Student: What makes this site a hard chemical problem? The target, a bacterial RidA family protein, offers lysines and arginines, scattered acids and small greasy spots, so a binder has to match charges and still bury some hydrophobic surface. These are the starting sequences, numbered sequentially along each chain.

Target: MKKALESPRVAKTKGPYVQGVAVTDGTLIYTSGVVARDAKARIQGIGDVRRQTRQCLKNIENIIRAGGGSLKDLVKVTVFLRDLRDYAGMNEVRREVLADVAFASSTVQAQLNAPEALVEIEAVAFVGKSLRGDKS

Starting antibody: VH: EVQLVESGGGLVQPGGSLRLSCAASGYTFTSYAIHWVRQAPGKGLEWIGGINTYNDDTIFSPKFKGRFTISADTSKNTAYLQMNSLRAEDTAVYYCARLKYKGIMDYWGQGTLVTVSS VL: DIQMTQSPSSLSASVGDRVTITCRASSSEGVGLLHWYQQKPGKAPKLLIYSTDDLQSGVPSRFSGSRSGTDFTLTISSLQPEDFATYYCQQKDYYITFGQGTKVEIK

Computed backbone of the complex, before any changes:
Amino acid sequence: MKKALESPRVAKTKGPYVQGVAVTDGTLIYTSGVVARDAKARIQGIGDVRRQTRQCLKNIENIIRAGGGSLKDLVKVTVFLRDLRDYAGMNEVRREVLADVAFASSTVQAQLNAPEALVEIEAVAFVGKSLRGDKS
Amino acid sequence: EVQLVESGGGLVQPGGSLRLSCAASGYTFTSYAIHWVRQAPGKGLEWIGGINTYNDDTIFSPKFKGRFTISADTSKNTAYLQMNSLRAEDTAVYYCARLKYKGIMDYWGQGTLVTVSS
Amino acid sequence: DIQMTQSPSSLSASVGDRVTITCRASSSEGVGLLHWYQQKPGKAPKLLIYSTDDLQSGVPSRFSGSRSGTDFTLTISSLQPEDFATYYCQQKDYYITFGQGTKVEIK
């Protein structure tokens, strides 16, 4: 089971994420942090945080699919931005790609390992036992 | 502006199949999910399921899993509800709705009536 | 599965009345995301309030939403003729669930 959490004693989120997510009876999938590398390990979208965010979320989707889930199963996303001025561009893409997903989030500035990386994302997904095989 | 138009409703016999369409316009189709909600005559709203139009992932109410499928064609800005093994209790007006983040259904179509009767 | 129970199922009121509709989740811990819709006969539902208490653009300020514990409330501070309709709450966790509806009728 997956449940979005909201407390009236905590400020409402202004973005596409929820205050928290509770899960029971299933499998947790943790991804490593990913940057916008394609399958040949080349960073896509140099200078373009929107394109890099799309590639990061695609990489996360592929990792989660390898574990039997999909992006609808996300429960937590952590975003590392080289420059917080790129928040709006990252969040525009995130709002589109995760439009129907309830997930918790943190976004912070960090110096990233790869010099061309503007964004790095790590994620947690949850696949419930009764929800496996939802996709036809 | 933003419009959703359902089509494909009609009379069908028990055990039959029907495919409904939800044509979207006035916004970027892949930026919002499309969900299906039905309403039997004189009854309340019942959520069926939806599709993430960006990656084609689907989700269904446990009640409808197995009999209904949802798909989308991004080249036509259209989502589809395929209904199989129809029963009299599936008689309803079927709506599609655009899903904004946090599960907000901000735009709805006008609905299309499906009648399952001998 | 989470069920949403609206109270009352129907009510009669006069223009100018304060109307209160309650929505409660079957979960003892409640739900985190709740939205309200208005539906007039023969029409599609229309979003009124999202995220408990945020008013959708174009919705009159006489509509408001609140939460107390596991109960969510829709309030119409001064009922107008155009407010006679059926009202639905909707939650979103993994799945989506609607309440059964509350019909507001003229007295």
């Amino acid at each position: 089971m997956k449940k979005a959490l909201e407390s009236p004693r905590v400020a409402k989120t202004k973005g596409p994420y929820v205050q928290g997510v509770a899960v029971t009876d299933g499998t947790l999938i943790y991804t490593s942090g990913v940057v916008a590398r394609d399958a040949k390990a080349r960073i896509q979208g140099i200078g373009d945080v929107r394109r890099q965010t799309r590639q990061c979320l695609k990489n996360i989707e592929n990792i989660i699919r390898a574990g039997g889930g999909s992006l609808k199963d996300l429960v937590k996303v952590t975003v590392f931005l080289r420059d917080l001025r790129d928040y709006a561009g990252m969040n525009e893409v995130r709002r589109e790609v995760l439009a129907d997903v309830a997930f918790a989030s943190s976004t912070v500035q960090a110096q990233l390992n790869a010099p061309e990386a503007l964004v790095e994302i790590e994620a947690v997904a949850f696949v419930g036992k009764s929800l496996r095989g939802d996709k036809s | 502006e933003v419009q959703l138009v359902e089509s494909g409703g009609g009379l069908v016999q028990p055990g039959g199949s029907l495919r409904l369409s939800c044509a979207a316009s006035g916004y970027t189709f892949t930026s919002y999910a499309i969900h299906w909600v039905r309403q039997a005559p004189g009854k309340g709203l019942e959520w069926i399921g939806g599709i993430n139009t960006y990656n084609d992932d689907t989700i269904f109410s446990p009640k409808f899993k197995g009999r209904f499928t949802i798909s989308a064609d991004t080249s036509k800005n259209t989502a589809y509800l395929q209904m199989n093994s129809l029963r009299a209790e599936d008689t309803a007006v079927y709506y599609c709705a655009r899903l904004k983040y946090k599960g907000i259904m901000d735009y709805w179509g006008q609905g299309t009536l499906v009648t399952v009767s001998s | 599965d989470i069920q949403m129970t609206q109270s009352p199922s129907s009510l009669s009121a006069s223009v100018g009345d304060r109307v209160t509709i309650t929505c409660r989740a079957s979960s003892s811990e409640g739900v985190g995301l709740l939205h309200w819709y208005q539906q007039k006969p023969g029409k599609a539902p229309k979003l009124l309030i999202y995220s408990t208490d945020d008013l959708q653009s174009g919705v009159p300020s006489r509509f408001s939403g609140s939460r107390s514990g596991t109960d969510f409330t829709l309030t119409i501070s001064s009922l107008q003729p155009e407010d006679f309709a059926t009202y639905y709450c909707q939650q979103k966790d993994y799945y989506i669930t609607f309440g059964q509806g509350t019909k507001v009728e003229i007295k």

Tutor: One caution first: every structure and every outcome we discuss is a computer prediction, not a measurement. Whether any of these antibodies really binds is unknown. The starting antibody is our first template, and it is replaced only when a mutant is predicted to do better.

Student: Take T30→Y/D57→H in VH, in CDR-H1 and CDR-H2, with K92→R in VL CDR-L3. How does that mutant fare?

Tutor: Predicted affinity falls sharply, so the template stays. In it, VH D57 hydrogen-bonds to target S70, while VH T30 lightly touches E96 and VL K92 grazes A4 and D100. The mutant has no reliably modelled pose, so its new contacts can't be read. Histidine is bulkier than aspartate and lacks its negative charge, which may cost the S70 link, but the three replacements can't be separated.

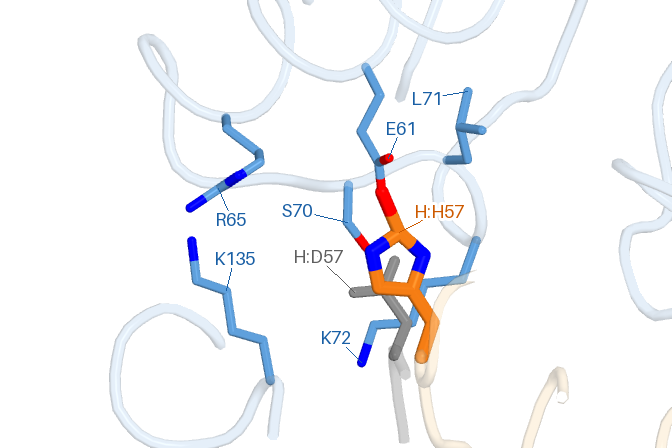
VH D57→H, with target residues E61, R65, S70 and K72; the old side chain is gray, the new one orange and the target blue. The close-ups each come from a single predicted structure, whose polar contacts are dashed; some don't hold up in repeat predictions, and the text doesn't count them.

Student: What about I51→T in VH CDR-H2 with K92→P/Y94→G in VL CDR-L3?

Tutor: This mutant is also predicted to diminish binding, by a large margin, and the template is unchanged. VL Y94 packs against target L131, K92 makes only slight contact with A4 and D100, and VH I51 has no steady contact. Glycine has no side chain to replace the tyrosine ring, a plausible part of the loss. Again the model gives no dependable pose.

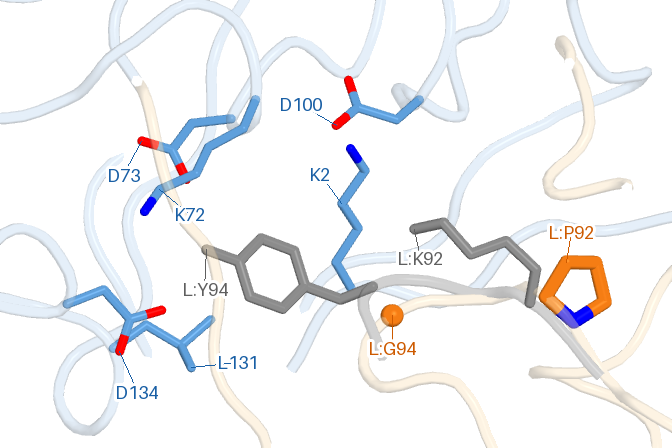
VL Y94→G and K92→P, laid onto the earlier design's pose, near target residues K2, K72, D100 and L131.

Student: Next, K100→Y in VH CDR-H3 with G32→A in VL CDR-L1?

Tutor: A predicted gain, and this mutant becomes the template. VH K100 only brushes A99 on the target; Y100 packs on R95 and hydrogen-bonds to it through its backbone. VL G32 has slight contact with A4, L5 and E6, and A32 packs on all three. Nearby, VH S31 gains a backbone hydrogen bond to R95 and VH Y32 packs there too, while VH D57 loses its hydrogen bond to S70. Trading a positive charge for an aromatic ring beside an arginine may help, though the two replacements are untested apart.

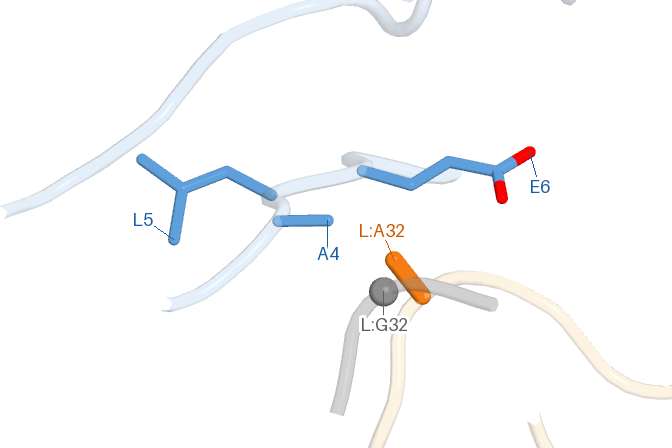
VL G32→A, with target residues A4, L5 and E6.

Student: Now Y32→W/Y101→F in VH, in CDR-H1 and CDR-H3, with L33→P in VL CDR-L1?

Tutor: The predicted loss is large, and the template holds. There, VH Y32 packs on R95, VL L33 packs on V18, and VH Y101 packs on G15, P16 and R95 while its side chain hydrogen-bonds to the backbone of K14. Phenylalanine keeps the ring but can't make that hydrogen bond, which may contribute. No trustworthy pose emerges, so blame can't be assigned.

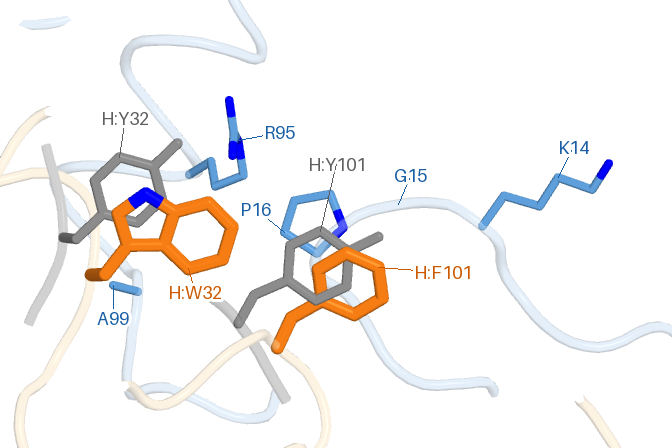
VH Y101→F and Y32→W, with target residues K14, G15, P16 and R95.

Student: And L99→I in VH CDR-H3 with D93→A/Y94→W in VL CDR-L3?

Tutor: Predicted affinity rises, so all three replacements carry forward. The contacts are mixed. VL W94 packs on target K2, where Y94 had only a light touch on K72. VL A93 gives up a side-chain hydrogen bond to the backbone of A4, and VH I99 merely skims R95, A99 and D100 where leucine packed on A99. Elsewhere, VH A33 and H35 now pack on D100 and VH D57 regains S70, but VH S31 loses its hydrogen bond to E96. Tryptophan's larger aromatic surface may help; the trio can't be untangled.

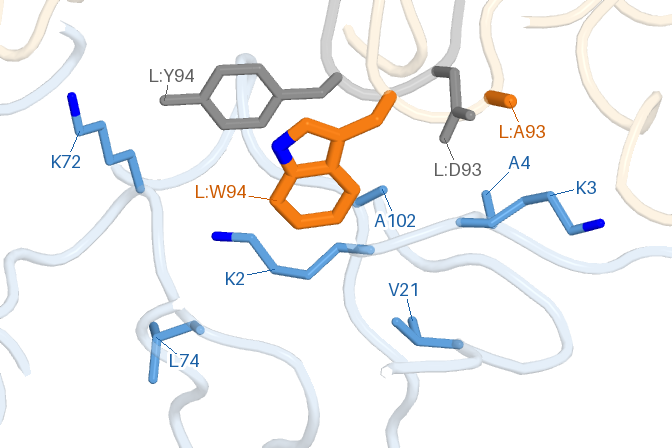
VL Y94→W and D93→A, with target residues K2, K3, A4 and K72.

Student: Suppose VH takes I51→H/I99→Q, in CDR-H2 and CDR-H3?

Tutor: That is predicted to diminish binding greatly, and the template stays put. The contacts explain little: I51 barely meets D100, and I99 lightly touches R95, A99 and D100. Both replacements swap a greasy side chain for a polar one, which may suit these positions poorly. The mutant's pose is too uncertain to say more.

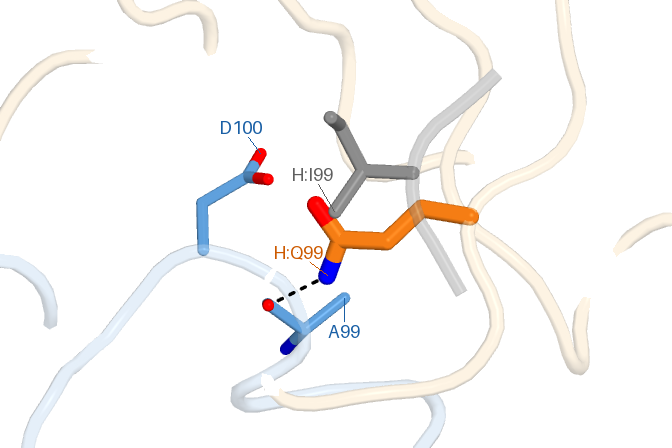
VH I99→Q, with target residues A99 and D100.

Student: How about I59→V in VH CDR-H2 with S51→H/D53→N in VL CDR-L2?

Tutor: A large predicted loss; nothing carries forward. VL D53 forms a salt bridge with target K12, and VL S51 hydrogen-bonds to the same lysine through its backbone. VH I59 has no steady contact. Asparagine is neutral, so it can't keep the salt bridge, a likely contributor. With no dependable pose, the effects of H51 and V59 remain open.

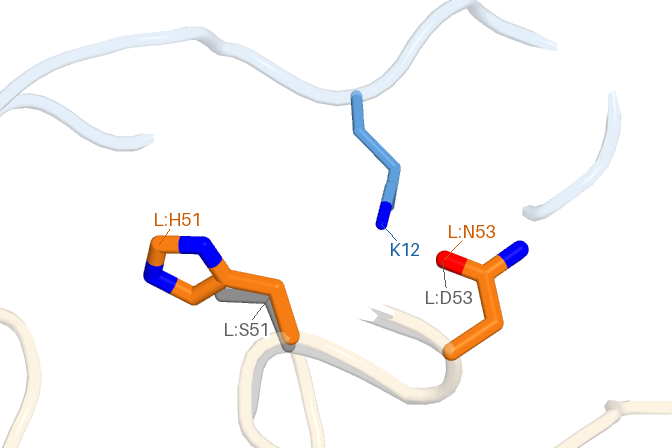
VL S51→H and D53→N, laid onto the earlier design's pose, near target residue K12.

Student: Then Y101→I/K102→N, both in VH CDR-H3?

Tutor: Predicted affinity drops steeply, and the template is kept. Y101 packs on target G15, P16 and R95. K102 does more: its side chain hydrogen-bonds to T13 and to the backbone of T13, G15 and Y17, and it packs on P16. Asparagine is shorter and uncharged, and isoleucine has no aromatic ring, so both may be poor substitutes. The pair is tested only together, without a confident pose.

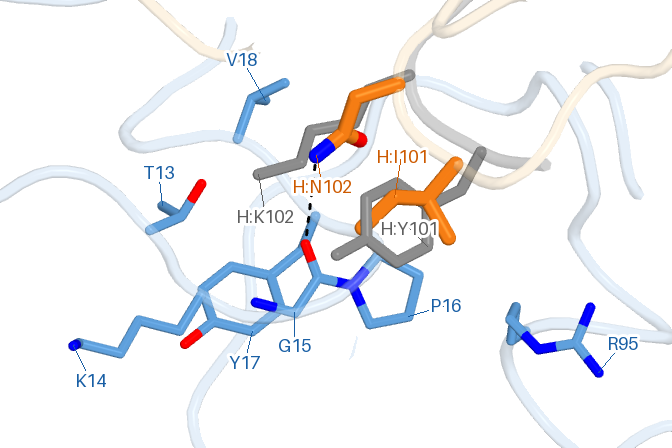
VH K102→N and Y101→I, with target residues T13, G15, P16, Y17 and R95.

Student: What happens with Y54→F/N55→F/Y100→W in VH, spanning CDR-H2 and CDR-H3?

Tutor: The mutant shows a predicted loss, though not a drastic one, and the template remains. Here the pose is readable. F54 packs on R54 as well as V97, and F55 packs on K58, E61, L71 and V97, but N55's hydrogen bond to E61 is gone. W100 keeps the same contacts with R95. VH D57 also loses its hydrogen bond to the backbone of K72. Perhaps added greasy contact doesn't repay the lost polar links.

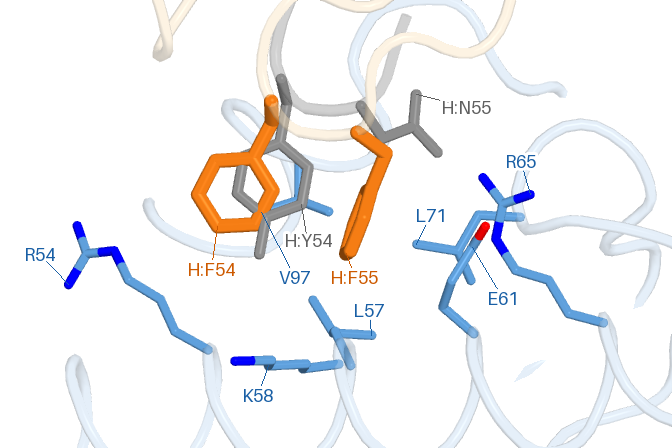
VH N55→F and Y54→F, with target residues R54, K58, E61, L71 and V97.

Student: Let me try Y101→L/K102→W in VH CDR-H3 with Y95→F in VL CDR-L3.

Tutor: Binding is predicted to weaken severely, so the template doesn't move. VH Y101 and K102 hold the contacts already described along T13 to Y17 and at R95; VL Y95 only grazes L131 and D134. Tryptophan is bulky and uncharged, probably a poor stand-in for a lysine with several hydrogen bonds. The pose is unreliable, and the three replacements arrive together.

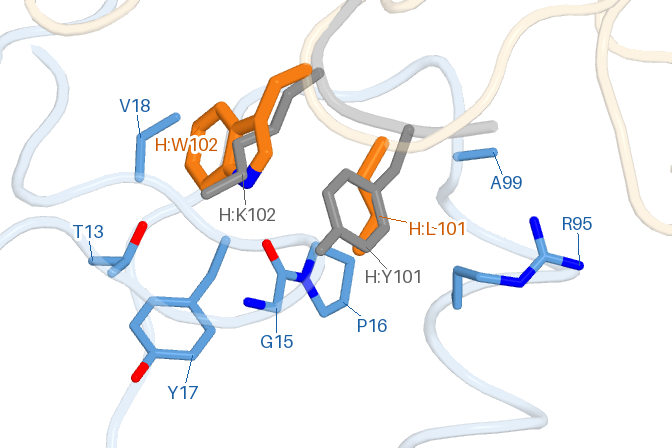
VH K102→W and Y101→L, laid onto the earlier design's pose, near target residues T13, G15, P16, Y17 and R95.

Student: Would D57→E/I99→K in VH, in CDR-H2 and CDR-H3, behave differently?

Tutor: No, this is another large predicted loss, and the template survives. D57 forms a salt bridge with target R65, hydrogen-bonds to S70 and the backbone of K72, and packs on K72, despite lying near the like-charged E61. Glutamate keeps the charge but is longer, so size may matter at this position. I99 has only light contacts, and lysine puts a charge there. No clear pose shows which replacement hurts.

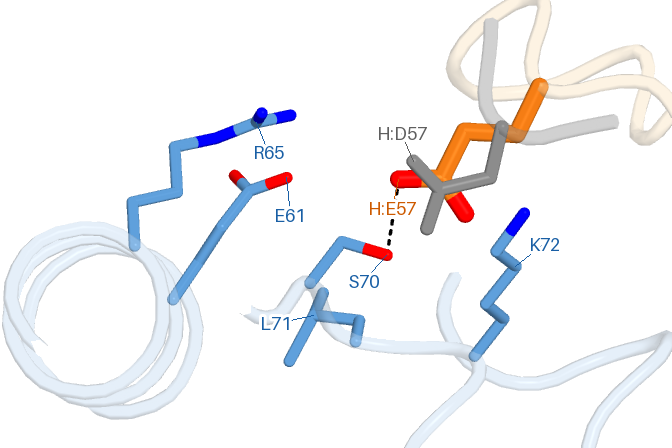
VH D57→E, with target residues E61, R65, S70 and K72.

Student: Consider L33→Y/A93→I in VL, in CDR-L1 and CDR-L3.

Tutor: Predicted affinity falls, and the template is retained. Yet the contacts look richer: Y33 still packs on V18 and adds a side-chain hydrogen bond to the backbone of Q19, while I93 packs on K3 and A4, which A93 barely meets. The contacts don't explain this result. It's a useful warning that more contacts need not mean a better prediction.

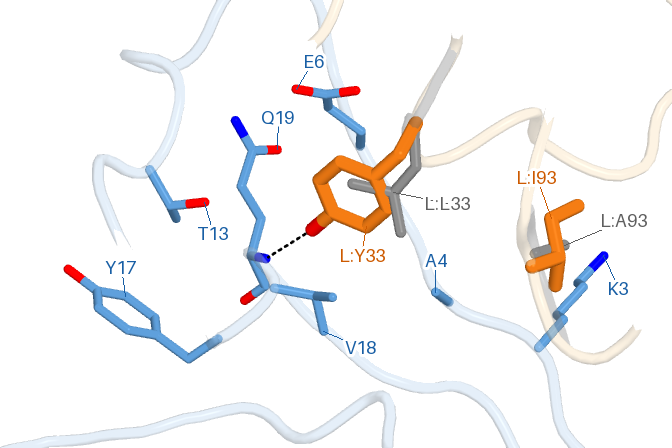
VL L33→Y and A93→I, with target residues K3, A4, V18 and Q19.

Student: And Y54→F in VH CDR-H2 with D54→E in VL CDR-L2?

Tutor: Once more the mutant is predicted to bind less well, and the template stands. VH F54 packs on L71 and V97, where Y54 packs on V97. VL E54 keeps the salt bridge with K12. Nothing in these contacts accounts for the fall. The replacements remove a hydroxyl and lengthen an acid, but neither is isolated.

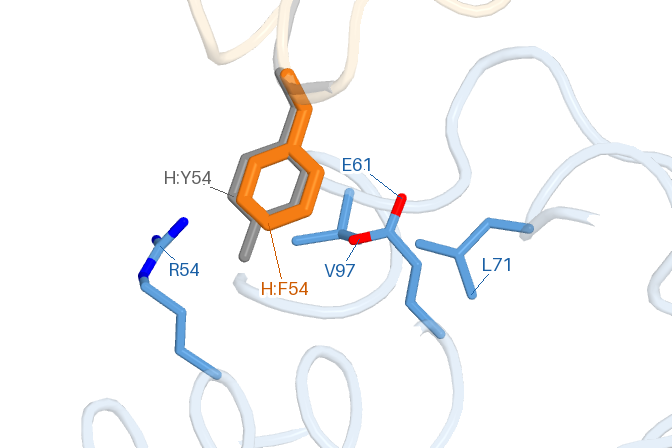
VH Y54→F, with target residues R54, E61, L71 and V97.

Student: What of Y54→T/D57→V in VH CDR-H2 with A32→N in VL CDR-L1?

Tutor: It suffers a heavy predicted loss, leaving the template as it was. Y54 packs on V97, VL A32 packs on E6, and D57 has its salt bridge with R65 and its hydrogen bonds around S70 and K72. Valine is uncharged and nonpolar, so it can form none of those polar links, a probable factor. The model offers no firm pose, and the other two replacements may also contribute.

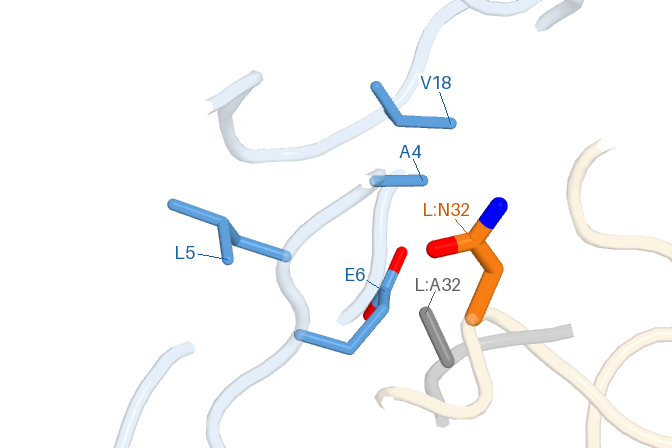
VL A32→N, with target residues A4, L5, E6 and V18.

Student: Now N55→G in VH CDR-H2 with D53→E/Y95→L in VL, in CDR-L2 and CDR-L3?

Tutor: A steep predicted decline, so the template is untouched. VH G55 has no steady contact, whereas N55 hydrogen-bonds to target E61; glycine lacks the side chain for it, which may matter. VL E53 keeps the salt bridge with K12 and also packs on it. VL L95 loses the faint contacts Y95 had. VH S31 gains a hydrogen bond to E96, but VH A33 stops packing on D100.

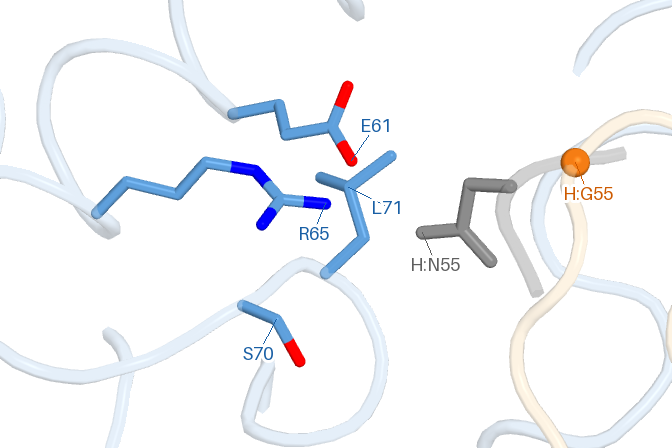
VH N55→G, with target residues E61, R65, S70 and L71.

Student: How does N52→S in VH CDR-H2 with G30→D in VL CDR-L1 do?

Tutor: It is predicted to boost binding, and both replacements join the template. VL G30 only skims K3, A4 and E6, while D30 forms a salt bridge with K3. VH S52 gives up N52's side-chain hydrogen bond to the backbone of V97 and just touches D100. An acid facing a lysine is a sensible source of the gain, though the serine's share is unknown.

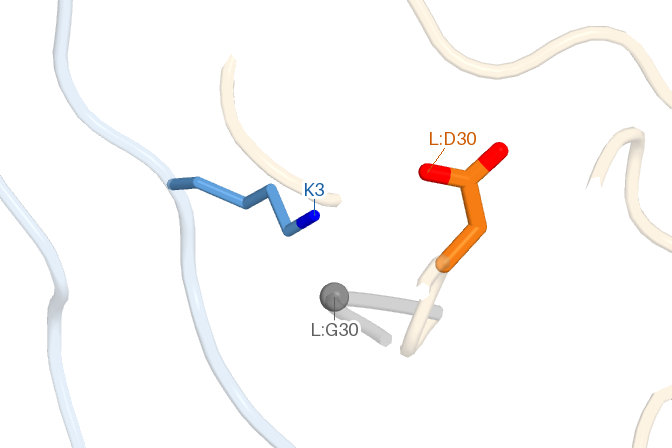
VL G30→D, with the old binder laid onto the new pose, near target residue K3.

Student: Where does that leave us?

Tutor: That mutant is the overall best. It carries N52→S/L99→I/K100→Y in VH and G30→D/G32→A/D93→A/Y94→W in VL. Its predicted improvement over the starting antibody is large, but confidence in the modelled interface is only moderate.

Final antibody: VH: EVQLVESGGGLVQPGGSLRLSCAASGYTFTSYAIHWVRQAPGKGLEWIGGISTYNDDTIFSPKFKGRFTISADTSKNTAYLQMNSLRAEDTAVYYCARIYYKGIMDYWGQGTLVTVSS VL: DIQMTQSPSSLSASVGDRVTITCRASSSEDVALLHWYQQKPGKAPKLLIYSTDDLQSGVPSRFSGSRSGTDFTLTISSLQPEDFATYYCQQKAWYITFGQGTKVEIK

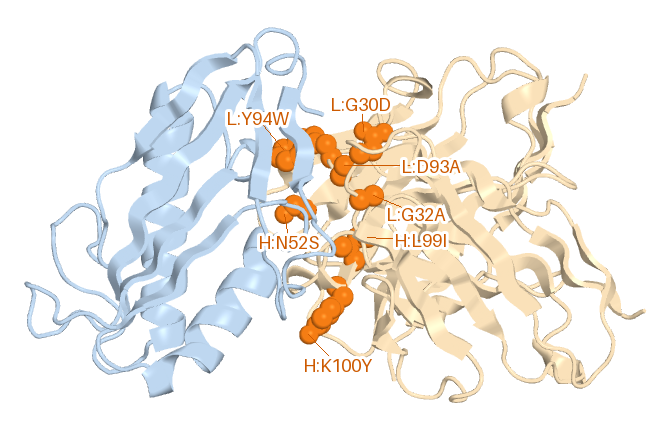
The whole final complex, target in pale blue and binder in pale orange, with side chains that differ from the start as orange spheres.

Student: So what does this target want from a binder?

Tutor: The predictions favor acids facing its lysines: VL D30 toward K3, and VL D53 and D54 toward K12. In VH, they favor aspartate at 57, beside R65, S70 and K72; histidine, glutamate and valine there all appear in mutants with large predicted losses. Asparagine at VH 55 supplies a polar link to E61, and tyrosine at 54 packs on V97.

In CDR-H3, Y100 and Y101 bring aromatic surface to R95, and Y101 also covers G15 and P16. K102 reaches T13, G15 and Y17 with a long, hydrogen-bonding side chain. No substitute tried at 101 or 102 appears in an improved mutant. In VL, tryptophan at 94 packs on K2, while leucine at 33 covers V18.

What to avoid, tentatively, is neutralizing those acids, shortening K102, stripping the ring from Y101, or placing polar or charged side chains at VH 99. Extra greasy bulk isn't a safe bet either, as the phenylalanines at VH 54 and 55 suggest. Every mutant combined at least two replacements, so these are preferences to test one at a time, not proven rules.